Biochemist: The target is a bacterial serine acetyltransferase, possibly just one domain: MIFLGCDIGLALPKSIFLPHPFGIVIHGNSKIGNDVVIGHQVTLGGRDLSADAPIIEDGAYLGAGAKILGGVRIGRGATVGANAVVTKDVPAGKTVVGANRLLDGKSFYALD

The starting binder is a nanobody, numbered sequentially along its chain: EVQLVESGGGLVQAGGSLRLSCVASGIEYESPGMAWYRQPPGNERDWVATINYDKQHYADSVKGRFTVSRDNAKNTLYLQMNSLEPEDTATYYCWDQERLIWGQGTLVTVSS

Backbone model:
Amino acid sequence: MIFLGCDIGLALPKSIFLPHPFGIVIHGNSKIGNDVVIGHQVTLGGRDLSADAPIIEDGAYLGAGAKILGGVRIGRGATVGANAVVTKDVPAGKTVVGANRLLDGKSFYALD
Amino acid sequence: EVQLVESGGGLVQAGGSLRLSCVASGIEYESPGMAWYRQPPGNERDWVATINYDKQHYADSVKGRFTVSRDNAKNTLYLQMNSLEPEDTATYYCWDQERLIWGQGTLVTVSS
């Protein structure tokens, strides 16, 4: 489905929530459970040359602008904070965020 | 300033019931997703229940005993806790998945 600048490569579950259905990109190999909230500008994408794509379990909350990449699993009821970049599994009920970090000039890339 | 304030905690005997409330103040719109967490003494904060719009999801340890609900007119999230066990002893926290804010917690003590 391509509408409102969305590119969604699979049929979404009937019970899914799109508070603001703009700028969403979902890889066709993704798996999405019921009752997931998908914020605007969320990307469920591949990683590397692999065909693997994200697995989003029931009741997960995907904050606006989150980038969830590769064959990672977002567990039941997990929260992905706004604009978080997620390349590792998030256990059920856990939260991952992209919090600000003050840079001291030592490392542009020290995000982990 | 947005705040979440939990109430309804207390001392209860095993097998008893409690209803927790979480009132959100200073919000200009309702969060699509809210959740309850609990932190047992000396342990990490564990997911209890999530409500995305009107759809509920529960941790296995509370399924069938706890019910999450909300009253959007009052900006209040509820947790009905039945058949309480000593293992349910914890500080219970309200979580706003959109705004990434916690309440201050309400203590529930379940005596054997």
């Amino acid at each position: 489905m391509i509408f409102l600048g969305c590119d969604i490569g699979l049929a979404l579950p009937k019970s899914i929530f799109l508070p603001h259905p703009f700028g969403i990109v979902i890889h066709g190999n993704s798996k999405i459970g019921n009752d997931v909230v998908i914020g605007h500008q969320v990307t469920l994408g591949g990683r590397d040359l692999s065909a693997d794509a994200p697995i989003i379990e029931d009741g997960a909350y995907l904050g606006a602008g989150a980038k969830i990449l590769g064959g990672v699993r977002i567990g039941r009821g997990a929260t992905v904070g706004a604009n978080a970049v997620v390349t590792k599994d998030v256990p059920a009920g856990k939260t991952v965020v992209g919090a600000n970090r003050l840079l001291d000039g030592k490392s542009f890339y020290a995000l982990d | 300033e947005v705040q979440l304030v939990e109430s309804g905690g207390g001392l209860v005997q095993a097998g008893g019931s409690l209803r927790l409330s979480c009132v959100a103040s200073g919000i200009e719109y309702e969060s699509p997703g809210m959740a309850w967490y609990r932190q047992p003494p000396g342990n990490e904060r564990d997911w209890v229940a999530t409500i995305n719009y009107d759809k509920q999801h529960y941790a296995d340890s509370v399924k069938g005993r706890f019910t999450v609900s909300r009253d959007n007119a009052k900006n209040t999230l509820y947790l009905q806790m039945n058949s309480l066990e000593p293992e349910d002893t914890a500080t219970y926290y309200c979580w706003d998945q959109e705004r990434l804010i916690w309440g201050q917690g309400t203590l529930v003590t379940v005596s054997s």

How does it sit?

Structural biologist: It lies across target loops. In CDR2, Asn52, Tyr53 and Lys55 gather around target Phe17, while His57 meets target Asp35. Framework Trp47 and Asp60 engage target Arg76, and CDR3 reaches target Thr79. All structures and effects here are computed, and no experiment confirms them.

Biochemist: The first candidate combines Tyr53→Leu and Glu98→Asp. Tyr53 rests on target Phe17 and Val37, while Glu98 in CDR3 grazes target Tyr61.

Structural biologist: The modelled interaction gets much weaker, with no reliable placement. Losing the aromatic ring may matter, but the replacements cannot be separated.

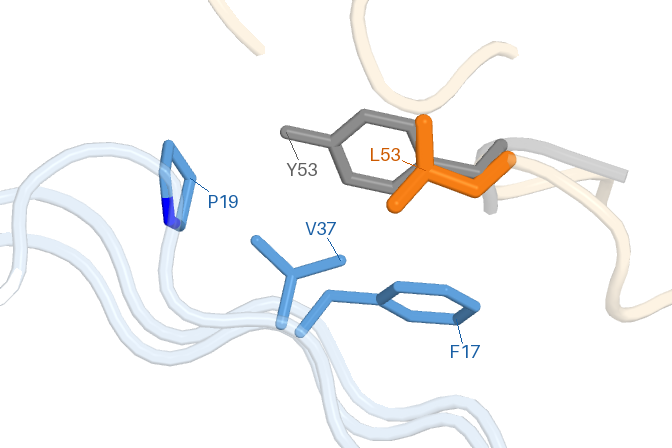
Tyr53→Leu overlaid on the earlier pose near target Phe17, Pro19 and Val37, with the old side chain gray, the new orange and target residues blue. These views use one predicted model apiece and draw its polar contacts as dashes; the text follows the consensus of the predictions, so the two can differ.

Biochemist: What about Gly33→Phe in CDR1? The glycine just brushes target Tyr61.

Structural biologist: It comes out far behind in the prediction, and its position is uncertain. There may be no room for a ring.

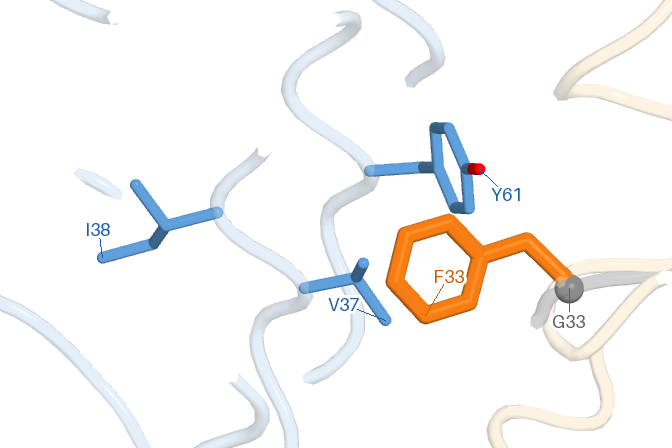
Gly33→Phe overlaid on the earlier pose near target Val37, Ile38 and Tyr61.

Biochemist: And Pro32→Lys with Leu100→Ala? Pro32 in CDR1 lies against target Tyr61, and Leu100 in CDR3 against target Gly81.

Structural biologist: The pair is predicted to impair binding severely. No dependable arrangement emerges, and either lost nonpolar contact could contribute.

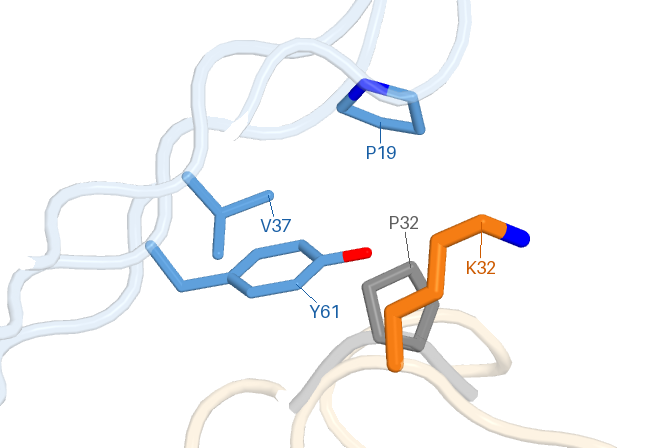
Pro32→Lys near target Pro19, Val37 and Tyr61.

Biochemist: How does Tyr53→Phe fare, where tyrosine meets target Phe17 and Val37?

Structural biologist: It comes out ahead in the prediction and becomes the current lead. Phe53 keeps those contacts and adds target Pro19, so a ring without the hydroxyl probably suits this nonpolar patch. Elsewhere, binder Glu44 gains a salt bridge to target Lys94.

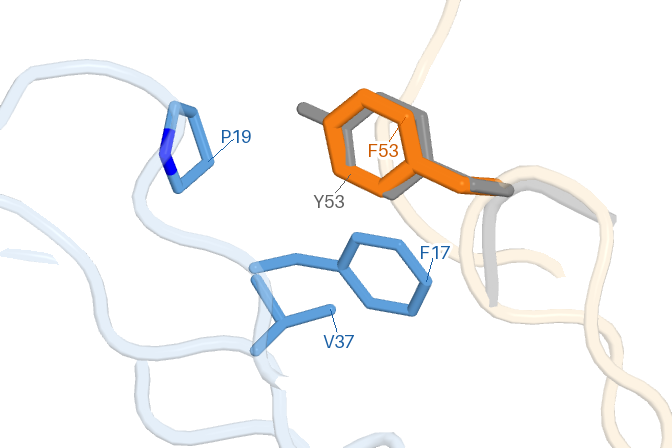
Tyr53→Phe near target Phe17, Pro19 and Val37.

Biochemist: Take Gly33→Met with Thr50→Asp. Gly33 skims target Tyr61, and Thr50 in CDR2 skims target Gly59 and Gly77.

Structural biologist: Predicted binding is greatly impaired, leaving no trustworthy placement. Crowding at 33 or a buried charge at 50 might explain it.

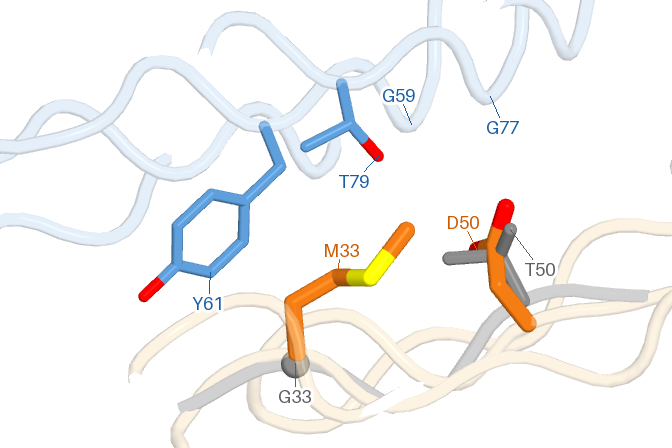
Thr50→Asp and Gly33→Met overlaid on the earlier pose near target Gly59, Tyr61, Gly77 and Thr79.

Biochemist: What of Leu100→Phe, where leucine touches target Gly81?

Structural biologist: The modelled interaction weakens sharply. The ring reaches target Thr79, Gly81, Thr95 and Val97, but binder Trp95 loses its hydrogen bond to Thr79 and binder Gln97 its packing there. The added bulk seems to disturb its neighbors.

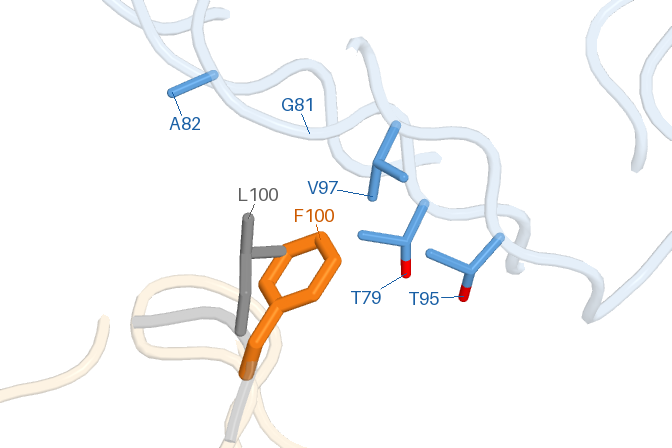
Leu100→Phe near target Thr79, Gly81, Ala82, Thr95 and Val97.

Biochemist: And Gln97→Arg in CDR3? Glutamine contacts target Tyr61 and hydrogen-bonds to target Thr79.

Structural biologist: This is predicted to improve binding, so it joins Phe53 in the current lead. Arginine keeps those interactions and adds hydrogen bonds to the target backbone at Gly59, Gly77 and Ala78. Its long reach and branched donor group probably suit those carbonyls, although binder Trp95 loses its bond to Thr79.

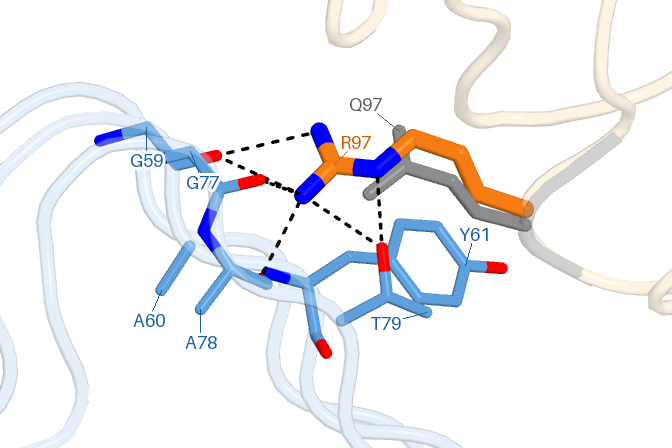
Gln97→Arg near target Gly59, Tyr61, Gly77, Ala78 and Thr79.

Biochemist: Consider His57→Phe. Histidine hydrogen-bonds to target Asp35 and lies along target Asp58 and Gly59.

Structural biologist: The candidate falls far behind in the prediction, without a credible pose. Phenylalanine cannot supply that hydrogen bond and may fit this acidic spot poorly.

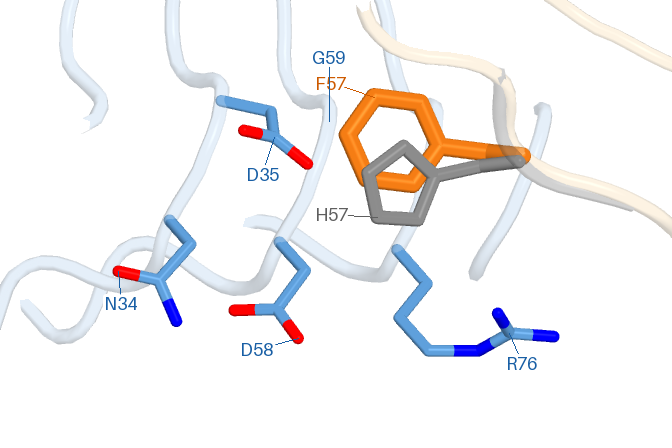
His57→Phe overlaid on the earlier pose near target Asp35, Asp58 and Gly59.

Biochemist: What about His57→Tyr with Arg97→His, changing the residues bonded to target Asp35 and to the target backbone around Gly77?

Structural biologist: Together they make the modelled interaction much weaker and the placement doubtful. Tyrosine may be too long and histidine too short, but neither is isolated here.

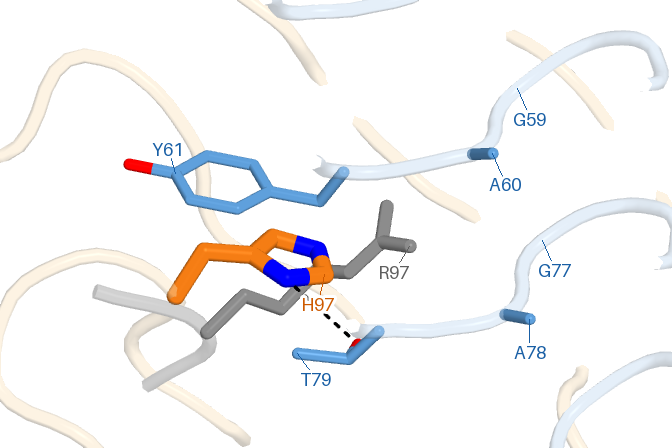
Arg97→His near target Gly59, Tyr61, Gly77 and Thr79.

Biochemist: And Arg97→Gly, removing the side chain that contacts target Tyr61, Thr79 and nearby backbone?

Structural biologist: A large loss of binding is predicted, with no settled pose. Glycine presumably leaves those polar groups without a partner.

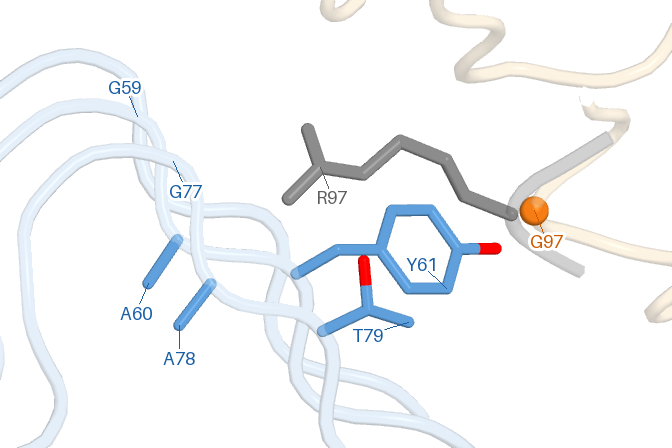
Arg97→Gly overlaid on the earlier pose near target Gly59, Tyr61, Gly77 and Thr79.

Biochemist: How about Arg97→Leu, amid the same target contacts?

Structural biologist: That also lands far behind in the prediction, again without a reliable arrangement. Nonpolar bulk apparently cannot substitute for hydrogen bonds here.

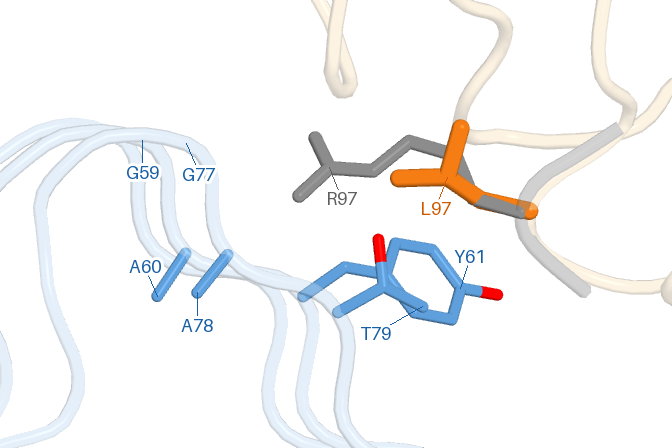
Arg97→Leu overlaid on the earlier pose near target Gly59, Tyr61, Gly77 and Thr79.

Biochemist: Next is Tyr58→Asp in the binder's CDR2, where the backbone hydrogen-bonds to target Arg76.

Structural biologist: The modelled interaction gets stronger, and the current lead takes on this replacement. The backbone bond persists, binder Trp47 gains contact with target Ala92, and binder Lys63 no longer sits close to the like charge of Arg76. The benefit may be indirect, since the aspartate makes no new target contact.

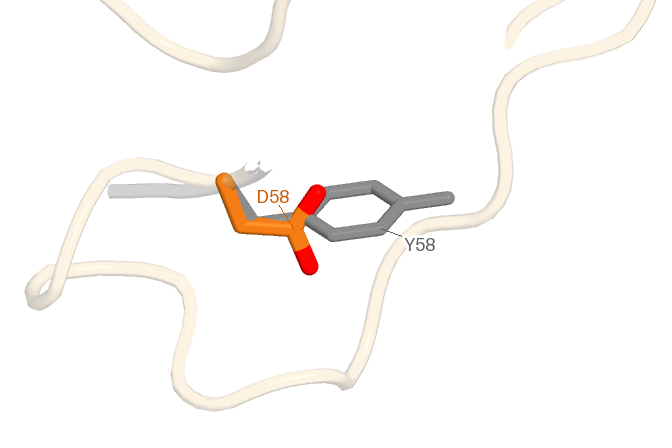
Tyr58→Asp, with no target residue close enough to be drawn.

Biochemist: What does Arg97→Lys do, given arginine's bonds to target Thr79 and the nearby backbone?

Structural biologist: It is predicted to impair binding. Lysine retains only the contact with target Tyr61, suggesting that positive charge is insufficient without arginine's spread of donors.

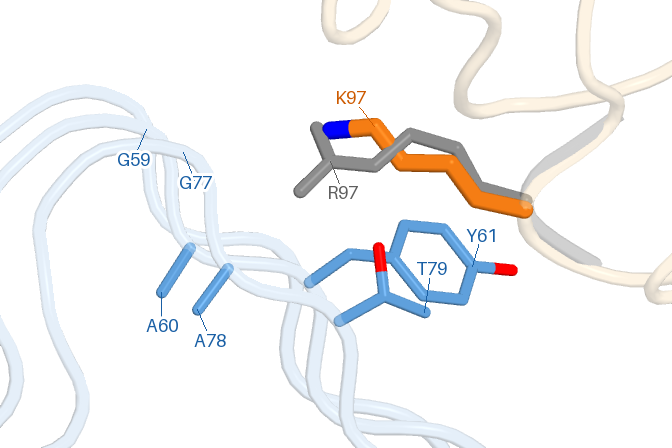
Arg97→Lys near target Gly59, Tyr61, Gly77 and Thr79.

Biochemist: And Lys55→Asn with Arg97→Ile? Lys55 leans on target Phe17 and Asp35, while Arg97 bonds to the target backbone.

Structural biologist: The pair trails far behind in the prediction, with its placement unresolved. Isoleucine lacks arginine's donors, which could suffice, so the effect of Asn55 is unknown.

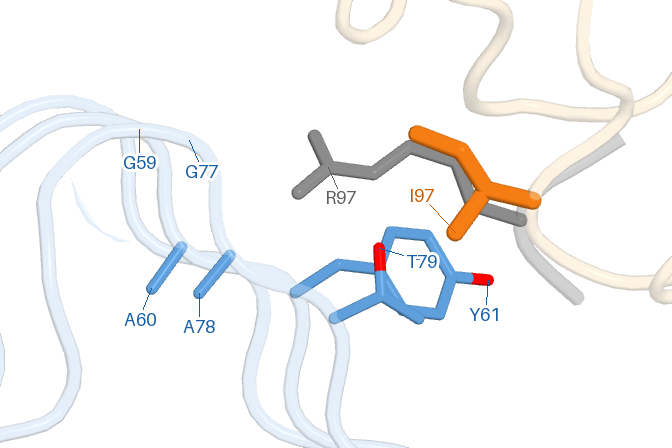
Arg97→Ile near target Gly59, Tyr61, Gly77 and Thr79.

Biochemist: What about Arg97→Glu, reversing the charge beside target Gly59, Gly77 and Ala78?

Structural biologist: The modelled interaction becomes far weaker. Glutamate keeps only target Tyr61, and binder Thr50 loses target Gly77. Binder Tyr37 gains packing against target Gly93 and binder Glu98 bonds to Tyr61, but these apparently cannot compensate for an acid facing carbonyl oxygens.

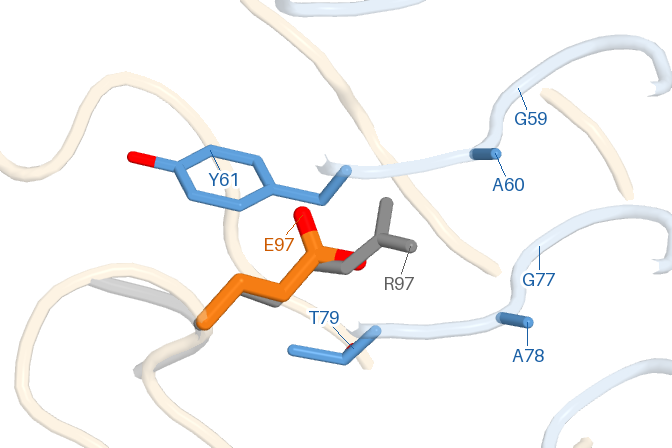
Arg97→Glu near target Gly59, Tyr61, Gly77 and Thr79.

Biochemist: Consider Leu100→Tyr. In the current lead, leucine only grazes target Thr79, Gly81 and Val97.

Structural biologist: It comes out behind in the prediction. Tyrosine rests on Gly81 and hydrogen-bonds to the backbone of target Ala82, so its contacts do not explain the loss. As with phenylalanine, the ring may be too bulky.

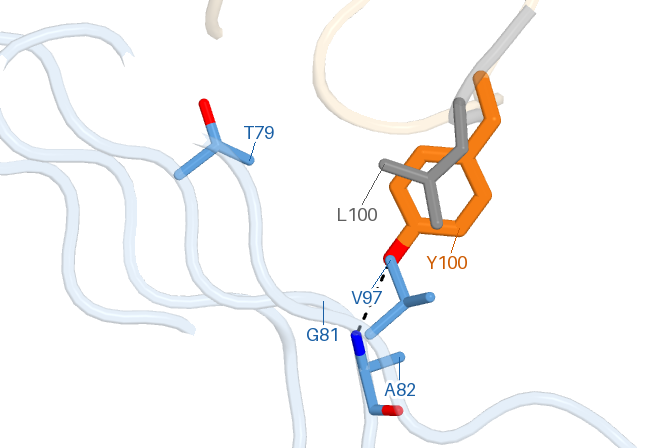
Leu100→Tyr near target Thr79, Gly81, Ala82 and Val97.

Biochemist: And Trp95→Leu with Leu100→Ile, both in CDR3? Trp95 now only brushes target Thr79 and Thr95, and Leu100 is similarly loose near target Gly81 and Val97.

Structural biologist: Binding is predicted to improve, and both replacements enter the current lead. Leu95 remains peripheral, Ile100 settles against Gly81 and Val97, and binder Tyr37 gains packing against target Gly93. Compact aliphatic groups may fit better, though neither replacement can take sole credit.

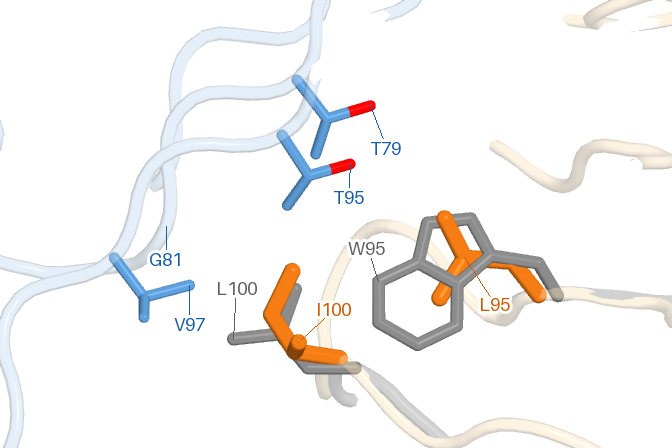
Leu100→Ile and Trp95→Leu near target Thr79, Gly81, Thr95 and Val97.

Biochemist: Which design is best overall?

Structural biologist: The one carrying Tyr53→Phe, Tyr58→Asp, Trp95→Leu, Gln97→Arg and Leu100→Ile. It comes out far ahead of the start in the prediction, with a confidently modelled interface.

Its sequence is: EVQLVESGGGLVQAGGSLRLSCVASGIEYESPGMAWYRQPPGNERDWVATINFDKQHDADSVKGRFTVSRDNAKNTLYLQMNSLEPEDTATYYCLDRERIIWGQGTLVTVSS

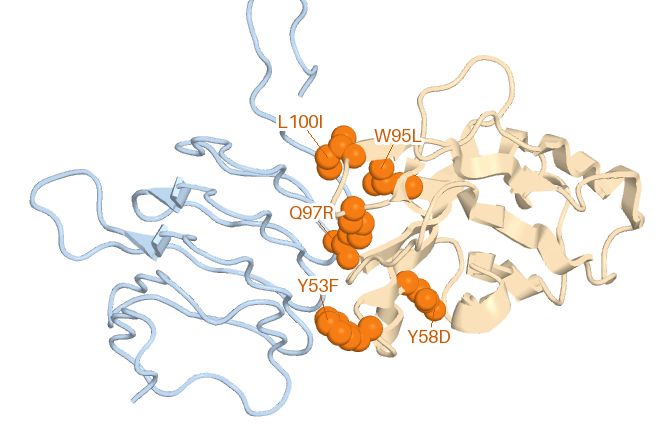
The whole final complex, with the target pale blue, the binder pale orange and side chains that differ from the start as orange spheres.

Biochemist: So what does this target want from a binder?

Structural biologist: The predictions favor arginine at binder position 97, donating hydrogen bonds to target Thr79 and the backbone of Gly59, Gly77 and Ala78. They favor phenylalanine at 53 against the target's Phe17, Pro19 and Val37, and histidine at 57 beside target Asp35. Aspartate suits binder position 58, near target Arg76, and leucine at 95 works together with isoleucine at 100.

Binder Tyr37, Trp47, Asn52 and Asp60 also carry the modelled interface, though no candidate varies them. The predictions argue against bulk at 33, aromatic rings at 100, phenylalanine at 57, and trading Arg97 for a nonpolar residue, an acid or even lysine.